# Editing an antibody against an AsnC/Lrp ligand-binding domain

The target is an AsnC/Lrp ligand-binding domain-containing transcription regulator from Actinomycetes.

Target sequence: MVDPAAVGLGFEVLVNVTMEREDSATIGEFETALAAVREVRHAERLFGDPDYLLRVVTADLAGYAVLRDEKLATLPGVQRMTSTIVMKRIVEDRPLPVGPVHGTVRARPRRRQP

Starting Fv, with heavy (HC) and light (LC) chains each numbered sequentially: VH: DVQLQESGPGLVKPSQSLSLTCSVTGYSITSDGSWNWIRQFPGNKLEWMGYITFLGYAYYNPSLKNRVSITRDTSKNQFFLKLNSVTAEDTARYYCTRMRSPEDYWGQGTLVTVSA VL: DIVMTQSQKFMSTSVGDRVSITCKASQNVEFNVAWYQQKPGQSPKLLIYSALFRATGVPDRFTGSGSGTDFTLTINNMKSEDLADYFCQQYFVRHRTFGAGTKLELK

Modelled complex:
């Protein structure tokens, strides 16, 4: 996996999307169109408000402004988008916290590793 | 060399429908962005009427109470405004525009007068 | 609806002045504000997008600032060709709304 900053894509924005309609046809059209936007690195559908959370990468704020105006805000069914600039990543996809179960009464089997 | 040009009748009678065409040259309406209708009233107030996206989805100003529809003909690279049940309050200069960052394109505007 | 308020309808200015035109949104619109210039007999022309960035071909004497609810268009070294109406516009939501405009006039 290439570090976005190393290829000039170090500007990261969290985008909260609120949909104007939540019927299955609108949702399907939105998700299909969203999947074609290459700058979207992660997208999750949420319960409640907002309806979606996107993680988007661009070169800088001006690049995000254009992407938002031309490709994100034009997605079908979007009512509103709010943008939150990521200033710093404190913890990134670290391994799941699975480890030896310890104790004398009950221990989970531990997978042998090379 | 992107150009937008509005066309249609300049005079419409009350209770009839106003229909306008925006002809676009030098840029495809299916490439990207939003294709808008905006009107300017006497006294210079600007009102966004709605747009149709490059994907063909249309969205409208709620204050027009479903009187407005925007459609397109991609084979002619044109998009259209229809405004139903017009009154004298709909007298305005009507612009078609492609709004995008970092630049936009506007037609010259066409004056539509609603008068008996 | 999001209301965009330009409290000054008219501003008197002179060539060479620094002019600031303000716009207030009725709610947080982040950076989603554009500024338009309109000269008599012409269509509106985009000056500033995303509150901060000059549109293509706009001279650097025009600058935009602000975020959230308070926005300013500044013209440094005012020129006679800058006498026009200026409108702010929010595009935070699909229902785009404009300020009522500020007209720059010569003293």
């Amino acid at each position: 996996m290439v570090d976005p900053a190393a290829v000039g894509l170090g500007f990261e924005v969290l985008v909260n999307v609120t949909m104007e309609r939540e019927d299955s046809a609108t949702i399907g059209e939105f998700e299909t169109a969203l999947a074609a936007v290459r700058e979207v690195r992660h997208a999750e559908r949420l319960f409640g408000d907002p309806d979606y959370l996107l993680r988007v990468v661009t070169a800088d704020l001006a690049g995000y402004a254009v992407l938002r105006d031309e490709k994100l805000a034009t997605l079908p069914g979007v009512q509103r988008m709010t943008s939150t600039i990521v200033m710093k990543r404190i913890v990134e996809d670290r391994p799941l916290p699975v480890g030896p179960v310890h104790g004398t009464v009950r221990a989970r089997p531990r997978r042998r590793q090379p | 060399d992107v150009q937008l040009q509005e066309s249609g009748p300049g005079l419409v009678k009350p209770s009839q429908s106003l229909s306008l065409t925006c002809s676009v040259t030098g840029y495809s309406i299916t490439s990207d962005g939003s294709w808008n209708w905006i009107r300017q009233f006497p006294g210079n107030k600007l009102e966004w009427m709605g747009y149709i996206t490059f994907l063909g989805y249309a969205y409208y100003n709620p204050s027009l109470k479903n009187r407005v529809s925007i459609t397109r003909d991609t084979s002619k690279n044109q998009f259209f405004l229809k405004l139903n049940s017009v009154t004298a309050e709909d007298t305005a200069r009507y612009y078609c525009t492609r709004m995008r960052s970092p630049e936009d394109y506007w037609g010259q505007g066409t004056l539509v007068t609603v008068s008996a | 609806d999001i209301v965009m308020t330009q409290s000054q309808k008219f501003m008197s200015t002179s060539v060479g002045d620094r002019v600031s035109i303000t716009c207030k949104a009725s709610q947080n619109v982040e950076f989603n504000v554009a500024w338009y210039q309109q000269k008599p007999g012409q269509s509106p022309k985009l000056l500033i997008y995303s509150a901060l960035f000059r549109a293509t071909g706009v001279p650097d004497r025009f600058t935009g600032s602000g975020s959230g609810t308070d926005f300013t268009l500044t013209i440094n070294n005012m020129k006679s060709e800058d006498l026009a109406d200026y409108f702010c516009q929010q595009y935070f939501v699909r229902h785009r709304t404009f300020g009522a405009g500020t007209k720059l006039e010569l003293k």

Every structure and outcome here is a computed prediction, and none is measured.

## The heavy-chain loops near Glu70 and Pro76

Does round 1, HC F54A + HC R100G, bring any binding benefit? Yes, a predicted one. In CDR-H2, HC Phe54 only grazes target Glu70 and Thr74, and alanine makes no lasting contact. In CDR-H3, HC Arg100 rests against Glu70, which glycine merely brushes. LC Asn32 gains packing on target Arg68. Shedding bulk may help the loops settle, though neither edit can be credited alone. This design becomes the parent, the best so far, on which new edits are made.

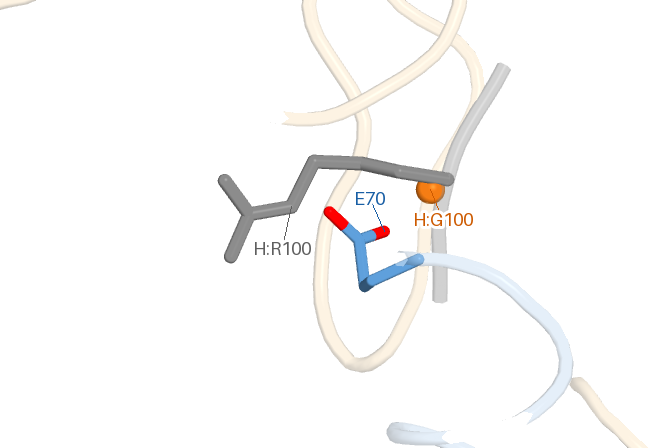
HC R100G beside target Glu70, with the old side chain gray, the new one orange and target residues blue. The close-ups each come from a single predicted structure, whose polar contacts are dashed; only those that persist from model to model count as bonds in the text.

After HC Y57L + HC R98K in round 2, how does binding compare with the parent's? It is predicted to be far worse. HC Tyr57 spans target Glu29 and Pro76, whereas leucine reaches only the proline. HC Lys98 keeps arginine's salt bridge to target Glu70, so losing the broad aromatic ring is the more visible cost.

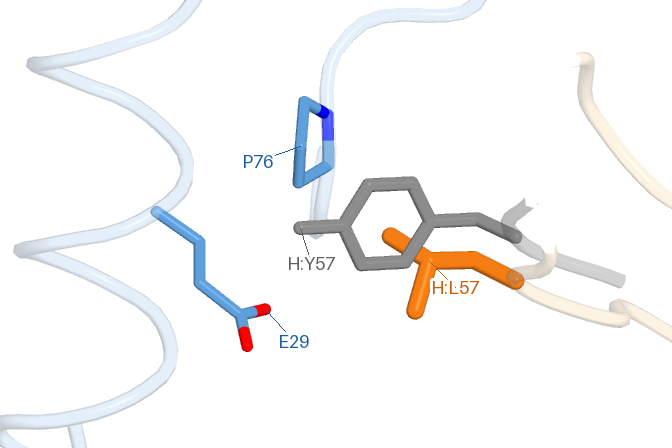
HC Y57L with target Glu29 and Pro76.

Is round 3, HC L55N + LC F92Y, likely to harm binding? Yes, the model ranks it below the parent. HC Leu55 lightly touches target Ala33, and asparagine lets go. In CDR-L3, LC Phe92 lies on target Thr82 and hydrogen-bonds through its backbone to Arg68. Tyrosine gives up both to lie on Arg80. Both edits add polarity where nonpolar side chains may fit better.

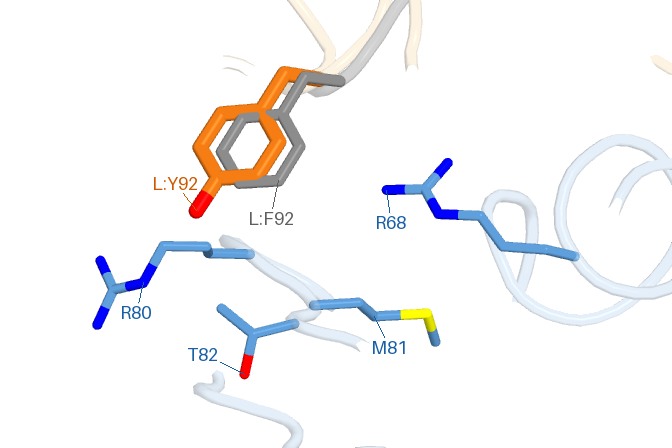
LC F92Y with target Arg68, Arg80, Met81 and Thr82.

Is anything gained from HC G100R + LC F31I in round 4? No, the pair is a predicted liability. The restored HC Arg100 forms a salt bridge with target Glu70, and LC Ile31 packs on target Leu61, where phenylalanine had no stable contact. These attractive contacts do not explain the decline.

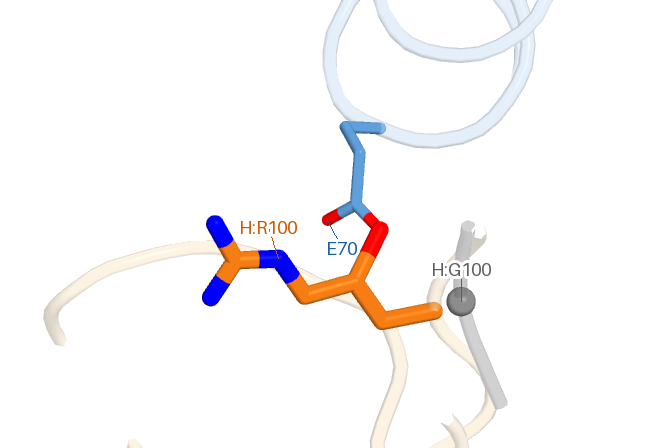
HC G100R with target Glu70.

How does round 5, HC G33R + HC Y57E, compare with the parent? Predicted binding is far worse, and no reliable pose emerges. Arginine might crowd the spot where HC Gly33 skims target Glu70. Glutamate removes the HC Tyr57 ring from target Pro76 and might repel Glu29, but both ideas are conjecture.

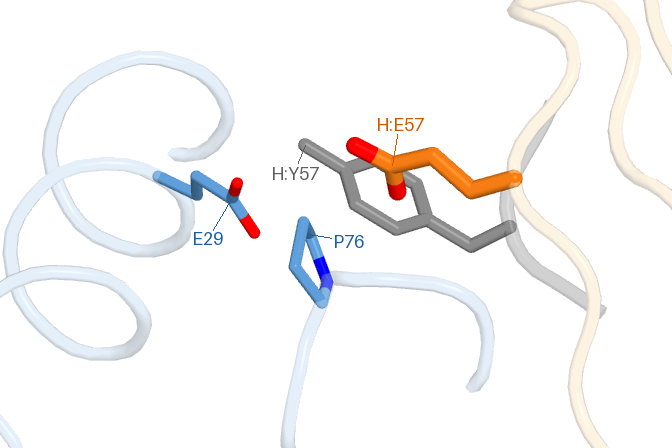
HC Y57E with target Glu29 and Pro76.

## The light chain along the target helix

Should HC L55S + LC L52T in round 6 be expected to hurt? Yes, badly. HC Leu55 and LC Leu52, in CDR-L2, just reach target Ala33 and Leu61 respectively, and their small polar replacements do not. LC Asn32 also stops packing on target Arg68. The drop is large for such light contacts, so the leucines may also support their loops.

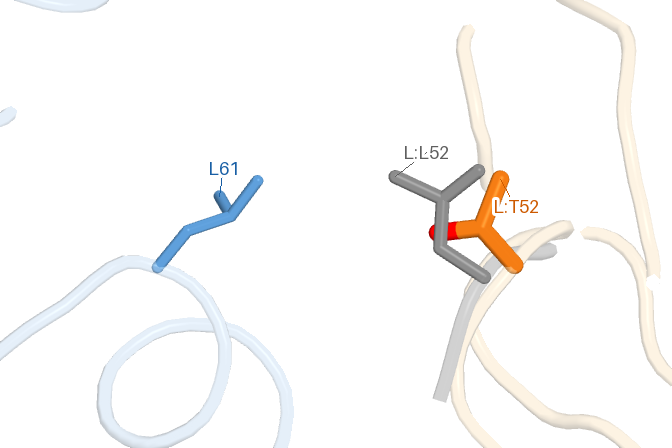
LC L52T with target Leu61.

Does binding benefit from HC S34L + LC Y49W in round 7? No, the model finds a major liability. HC Leu34 packs on target Thr74, which serine hardly reaches. At framework position LC 49, tryptophan adds target Ala62 to tyrosine's contacts with Ala65 and Val66. However, HC Ser101 loses packing on target Asp69, and LC Arg94 loses a hydrogen bond to the target Leu75 backbone. The added bulk may shift the fit.

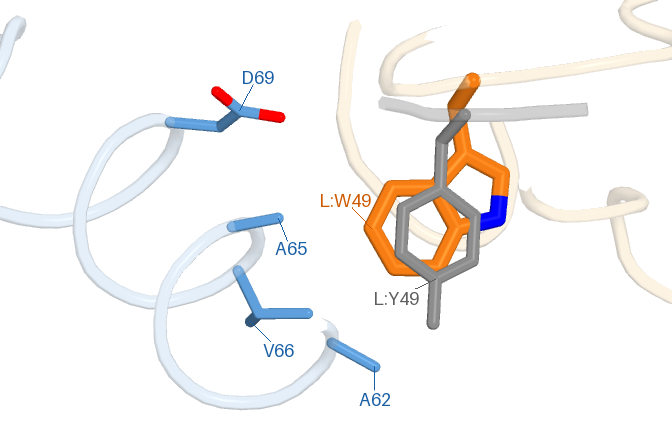
LC Y49W with target Ala62, Ala65, Val66 and Asp69.

With LC L52V + LC F92Y, where does round 8 stand against the parent? It is predicted to bind worse. The shorter LC Val52 leaves target Leu61. LC Tyr92 covers target Arg80 and Thr82 but again lacks the backbone hydrogen bond to Arg68, and LC Asn32 no longer packs there. Both positions have now disappointed twice, always alongside another edit.

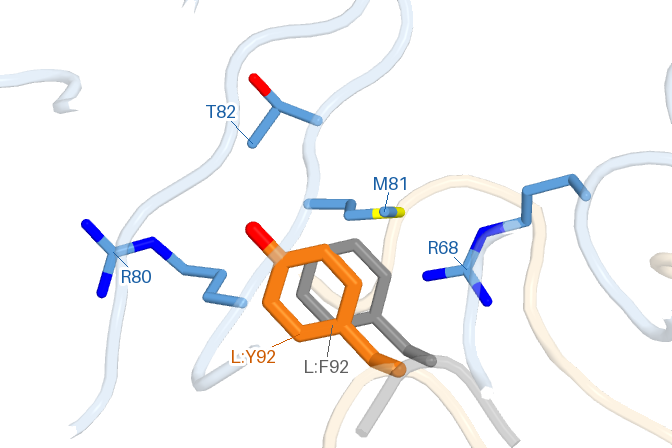
LC F92Y with target Arg68, Arg80, Met81 and Thr82.

## The target from Asp69 to Val78

Is harm likely from HC G33L + LC F31L in round 9? Yes, predicted binding falls. In CDR-H1, HC Leu33 presses on target Glu70, while LC Leu31 brushes target Leu61 and HC Tyr57 gains a hydrogen bond to target Glu29. The added contacts do not account for the result, though a greasy side chain may suit a carboxylate poorly.

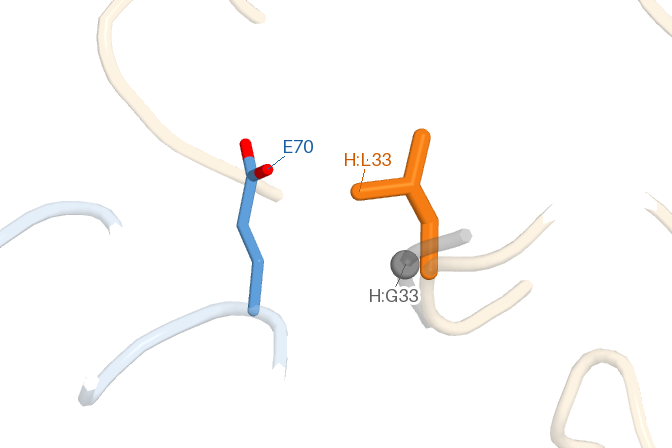
HC G33L with target Glu70.

Does round 10, HC T53N + HC Y59M, offer any advantage? None, as it is a predicted setback. HC Asn53 trades threonine's packing on target Thr74 for a hydrogen bond to its backbone. HC Met59 lacks tyrosine's hydroxyl and loses the hydrogen bond to the target Gly77 backbone. LC Arg94 loses bonds to target Leu75 and Val78 while gaining one to Gln79, suggesting a disturbed grip on this loop.

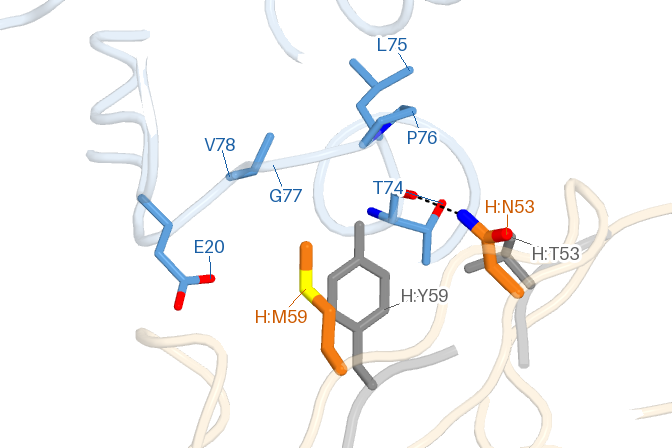
HC Y59M and HC T53N with target Glu20, Thr74, Leu75, Pro76, Gly77 and Val78.

Following HC G100V + HC S101G in round 11, how does the binder compare with the parent? It binds worse in the model. HC Ser101 packs on and hydrogen-bonds to target Asp69, and its backbone bonds to Glu70. Glycine keeps only a faint touch on Glu70, and HC Val100 adds little. Losing a hydroxyl well suited to this acidic patch is a plausible cause.

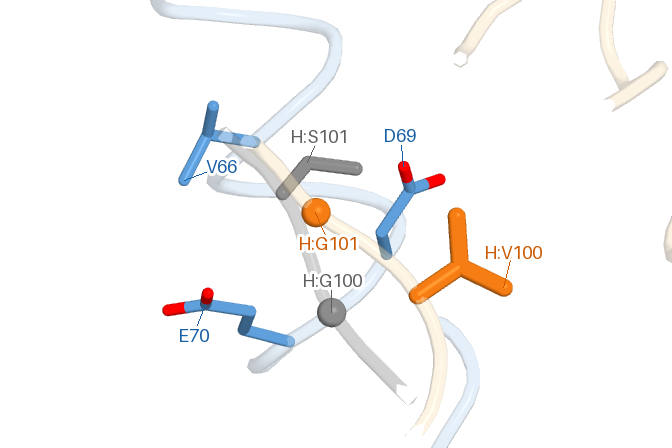
HC S101G and HC G100V with target Val66, Asp69 and Glu70.

Is HC G33D + LC Y91W in round 12 likely to be harmful? Yes, it is expected to weaken binding. HC Asp33 puts a negative charge beside target Glu70. LC Trp91 packs on target Asp69 and Ala73 and bonds through its backbone to Arg68, but loses tyrosine's hydrogen bond to Asp69. Every replacement of HC Gly33 has come in a losing pair, hinting that this position needs to stay small or flexible.

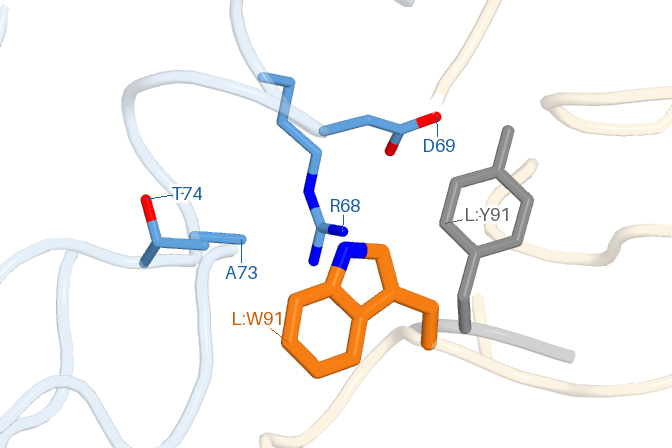
LC Y91W with target Arg68, Asp69, Ala73 and Thr74.

Is there any benefit from HC S34L + LC H95P in round 13? Yes, a predicted benefit, and this becomes the parent. HC Leu34 again packs on target Thr74, whose methyl group suits a nonpolar partner. Neither histidine nor proline at LC 95 holds a target contact, but proline may stiffen CDR-L3. The gain comes despite lost light-chain contacts with target Arg68 and Leu75. It also casts suspicion on LC Trp49 in round 7, although the proline could be what makes the difference.

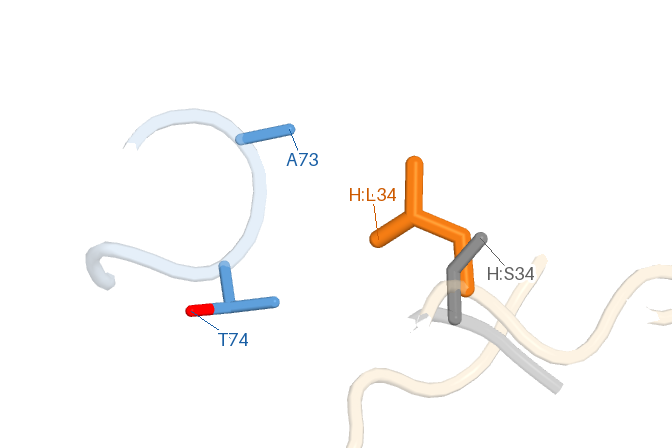
HC S34L with target Ala73 and Thr74.

How does round 14, HC A54H + HC D104T, compare with this parent? It is predicted to bind better and takes over as the parent. HC His54 lays its ring against target Thr74, which alanine did not engage. HC 104 makes no lasting contact before or after, though removing its negative charge may help near an acidic helix. Either edit could contribute.

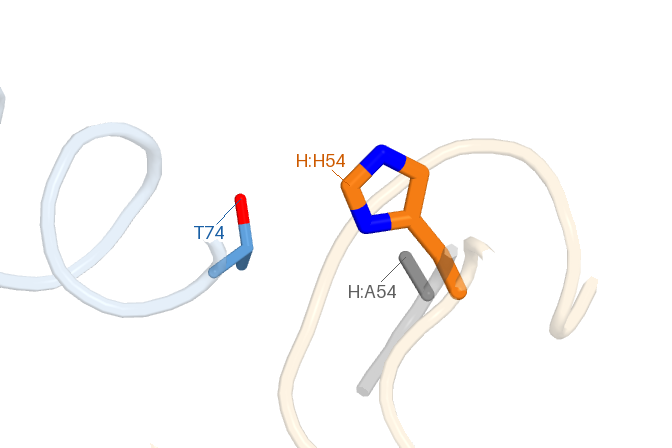
HC A54H with target Thr74.

Is round 15, HC D32Q + HC Y59L, likely to damage binding? Yes, severely, in the model. HC Gln32 removes a like-charge pairing with target Glu70, packs on Glu70 and Lys71, and hydrogen-bonds to Thr74 and the Glu70 backbone. But HC Leu59, like methionine earlier, loses the bond to target Gly77, and HC Leu34 slips off target Ala73. Losing the tyrosine probably outweighs anything glutamine offers.

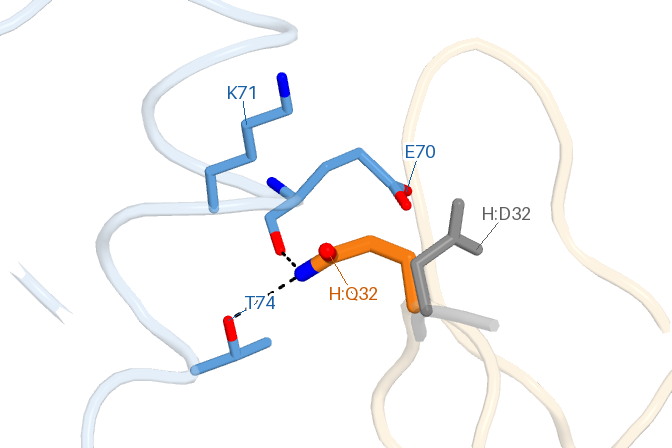
HC D32Q with target Glu70, Lys71 and Thr74.

## The CDR-L2 and CDR-L3 contacts

Does LC F53L + LC Y91W help in round 16? No benefit and no harm are predicted, so the parent stays. LC Phe53 covers target Leu61, Ala62 and Ala65, while leucine keeps only Ala62. LC Trp91 retains packing on target Asp69 without the hydrogen bond. Elsewhere, HC Thr53 gains packing on target Thr74 and HC Asp32 is no longer close to target Glu70, which may compensate. This tolerance points toward HC Asp33 as the trouble in round 12.

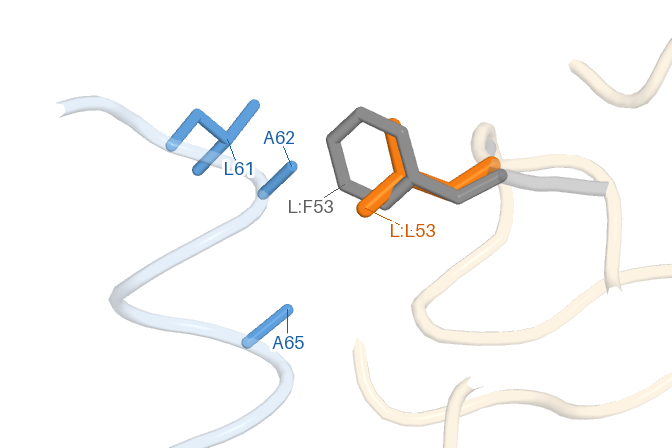
LC F53L with target Leu61, Ala62 and Ala65.

After HC Y51I + LC R94Y in round 17, how does binding compare with the parent's? It is predicted to be far worse. LC Arg94 forms a salt bridge with target Glu20 and a hydrogen bond to the Val78 backbone. Uncharged tyrosine makes neither and only grazes target Ala73. HC Ile51 gives up just a faint contact with Ala73, so the lost arginine is the likelier cause.

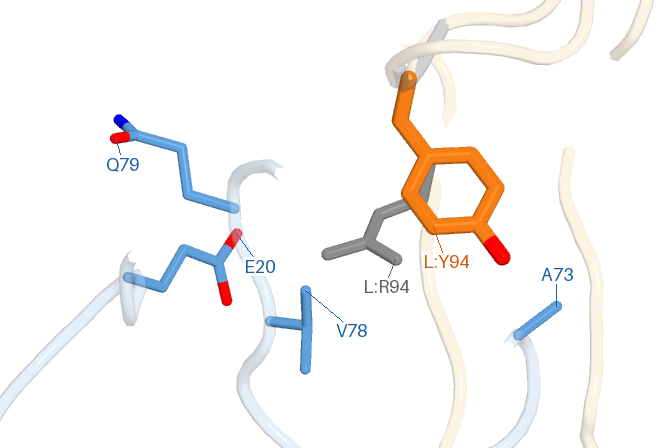
LC R94Y with target Glu20, Ala73, Val78 and Gln79.

## What the target wants

The best design is that of round 14, with a confidently modelled interface and predicted binding far better than the start. It carries HC S34L + HC F54H + HC R100G + HC D104T + LC H95P.

Its sequence: VH: DVQLQESGPGLVKPSQSLSLTCSVTGYSITSDGLWNWIRQFPGNKLEWMGYITHLGYAYYNPSLKNRVSITRDTSKNQFFLKLNSVTAEDTARYYCTRMGSPETYWGQGTLVTVSA VL: DIVMTQSQKFMSTSVGDRVSITCKASQNVEFNVAWYQQKPGQSPKLLIYSALFRATGVPDRFTGSGSGTDFTLTINNMKSEDLADYFCQQYFVRPRTFGAGTKLELK

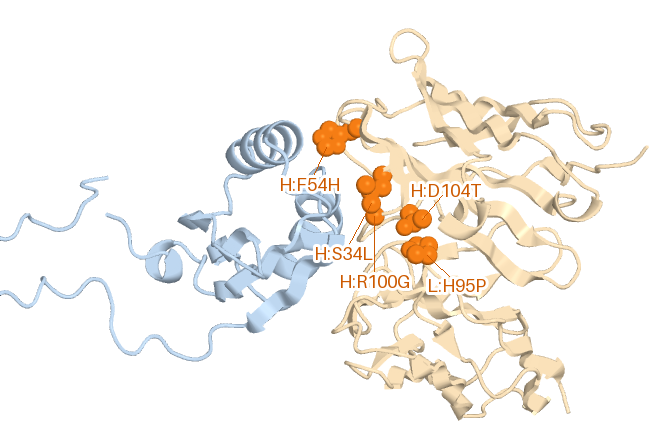
The final complex, with the target pale blue, the binder pale orange and side chains that differ from the start as orange spheres.

Because the edits came in pairs, preferences at single positions are inferences. Along the target helix, the predictions favor HC Arg98 against Glu70, hydroxyls from HC Ser101 and LC Tyr91 at Asp69, and LC Asn32 at Arg68. They also favor HC Leu34 and HC His54 packed around target Thr74. LC Tyr49 and LC Phe53 cover the nonpolar patch from target Leu61 to Val66, and LC 53 and LC 91 tolerate some change.

Beyond the helix, the predictions favor the ring of HC Tyr57 on target Glu29 and Pro76, the hydroxyl of HC Tyr59 at the Gly77 backbone, and the positive charge of LC Arg94 at Glu20. LC Glu30 and LC Phe92 hold the target strand around Thr82.

The predictions disfavor replacing the glycines at HC 33 and HC 100, shortening or adding polarity to the leucines at HC 55 and LC 52, and placing tryptophan at LC 49 or tyrosine at LC 92. Added contacts often accompany worse predicted binding, so they are worth pursuing only with the main anchors intact.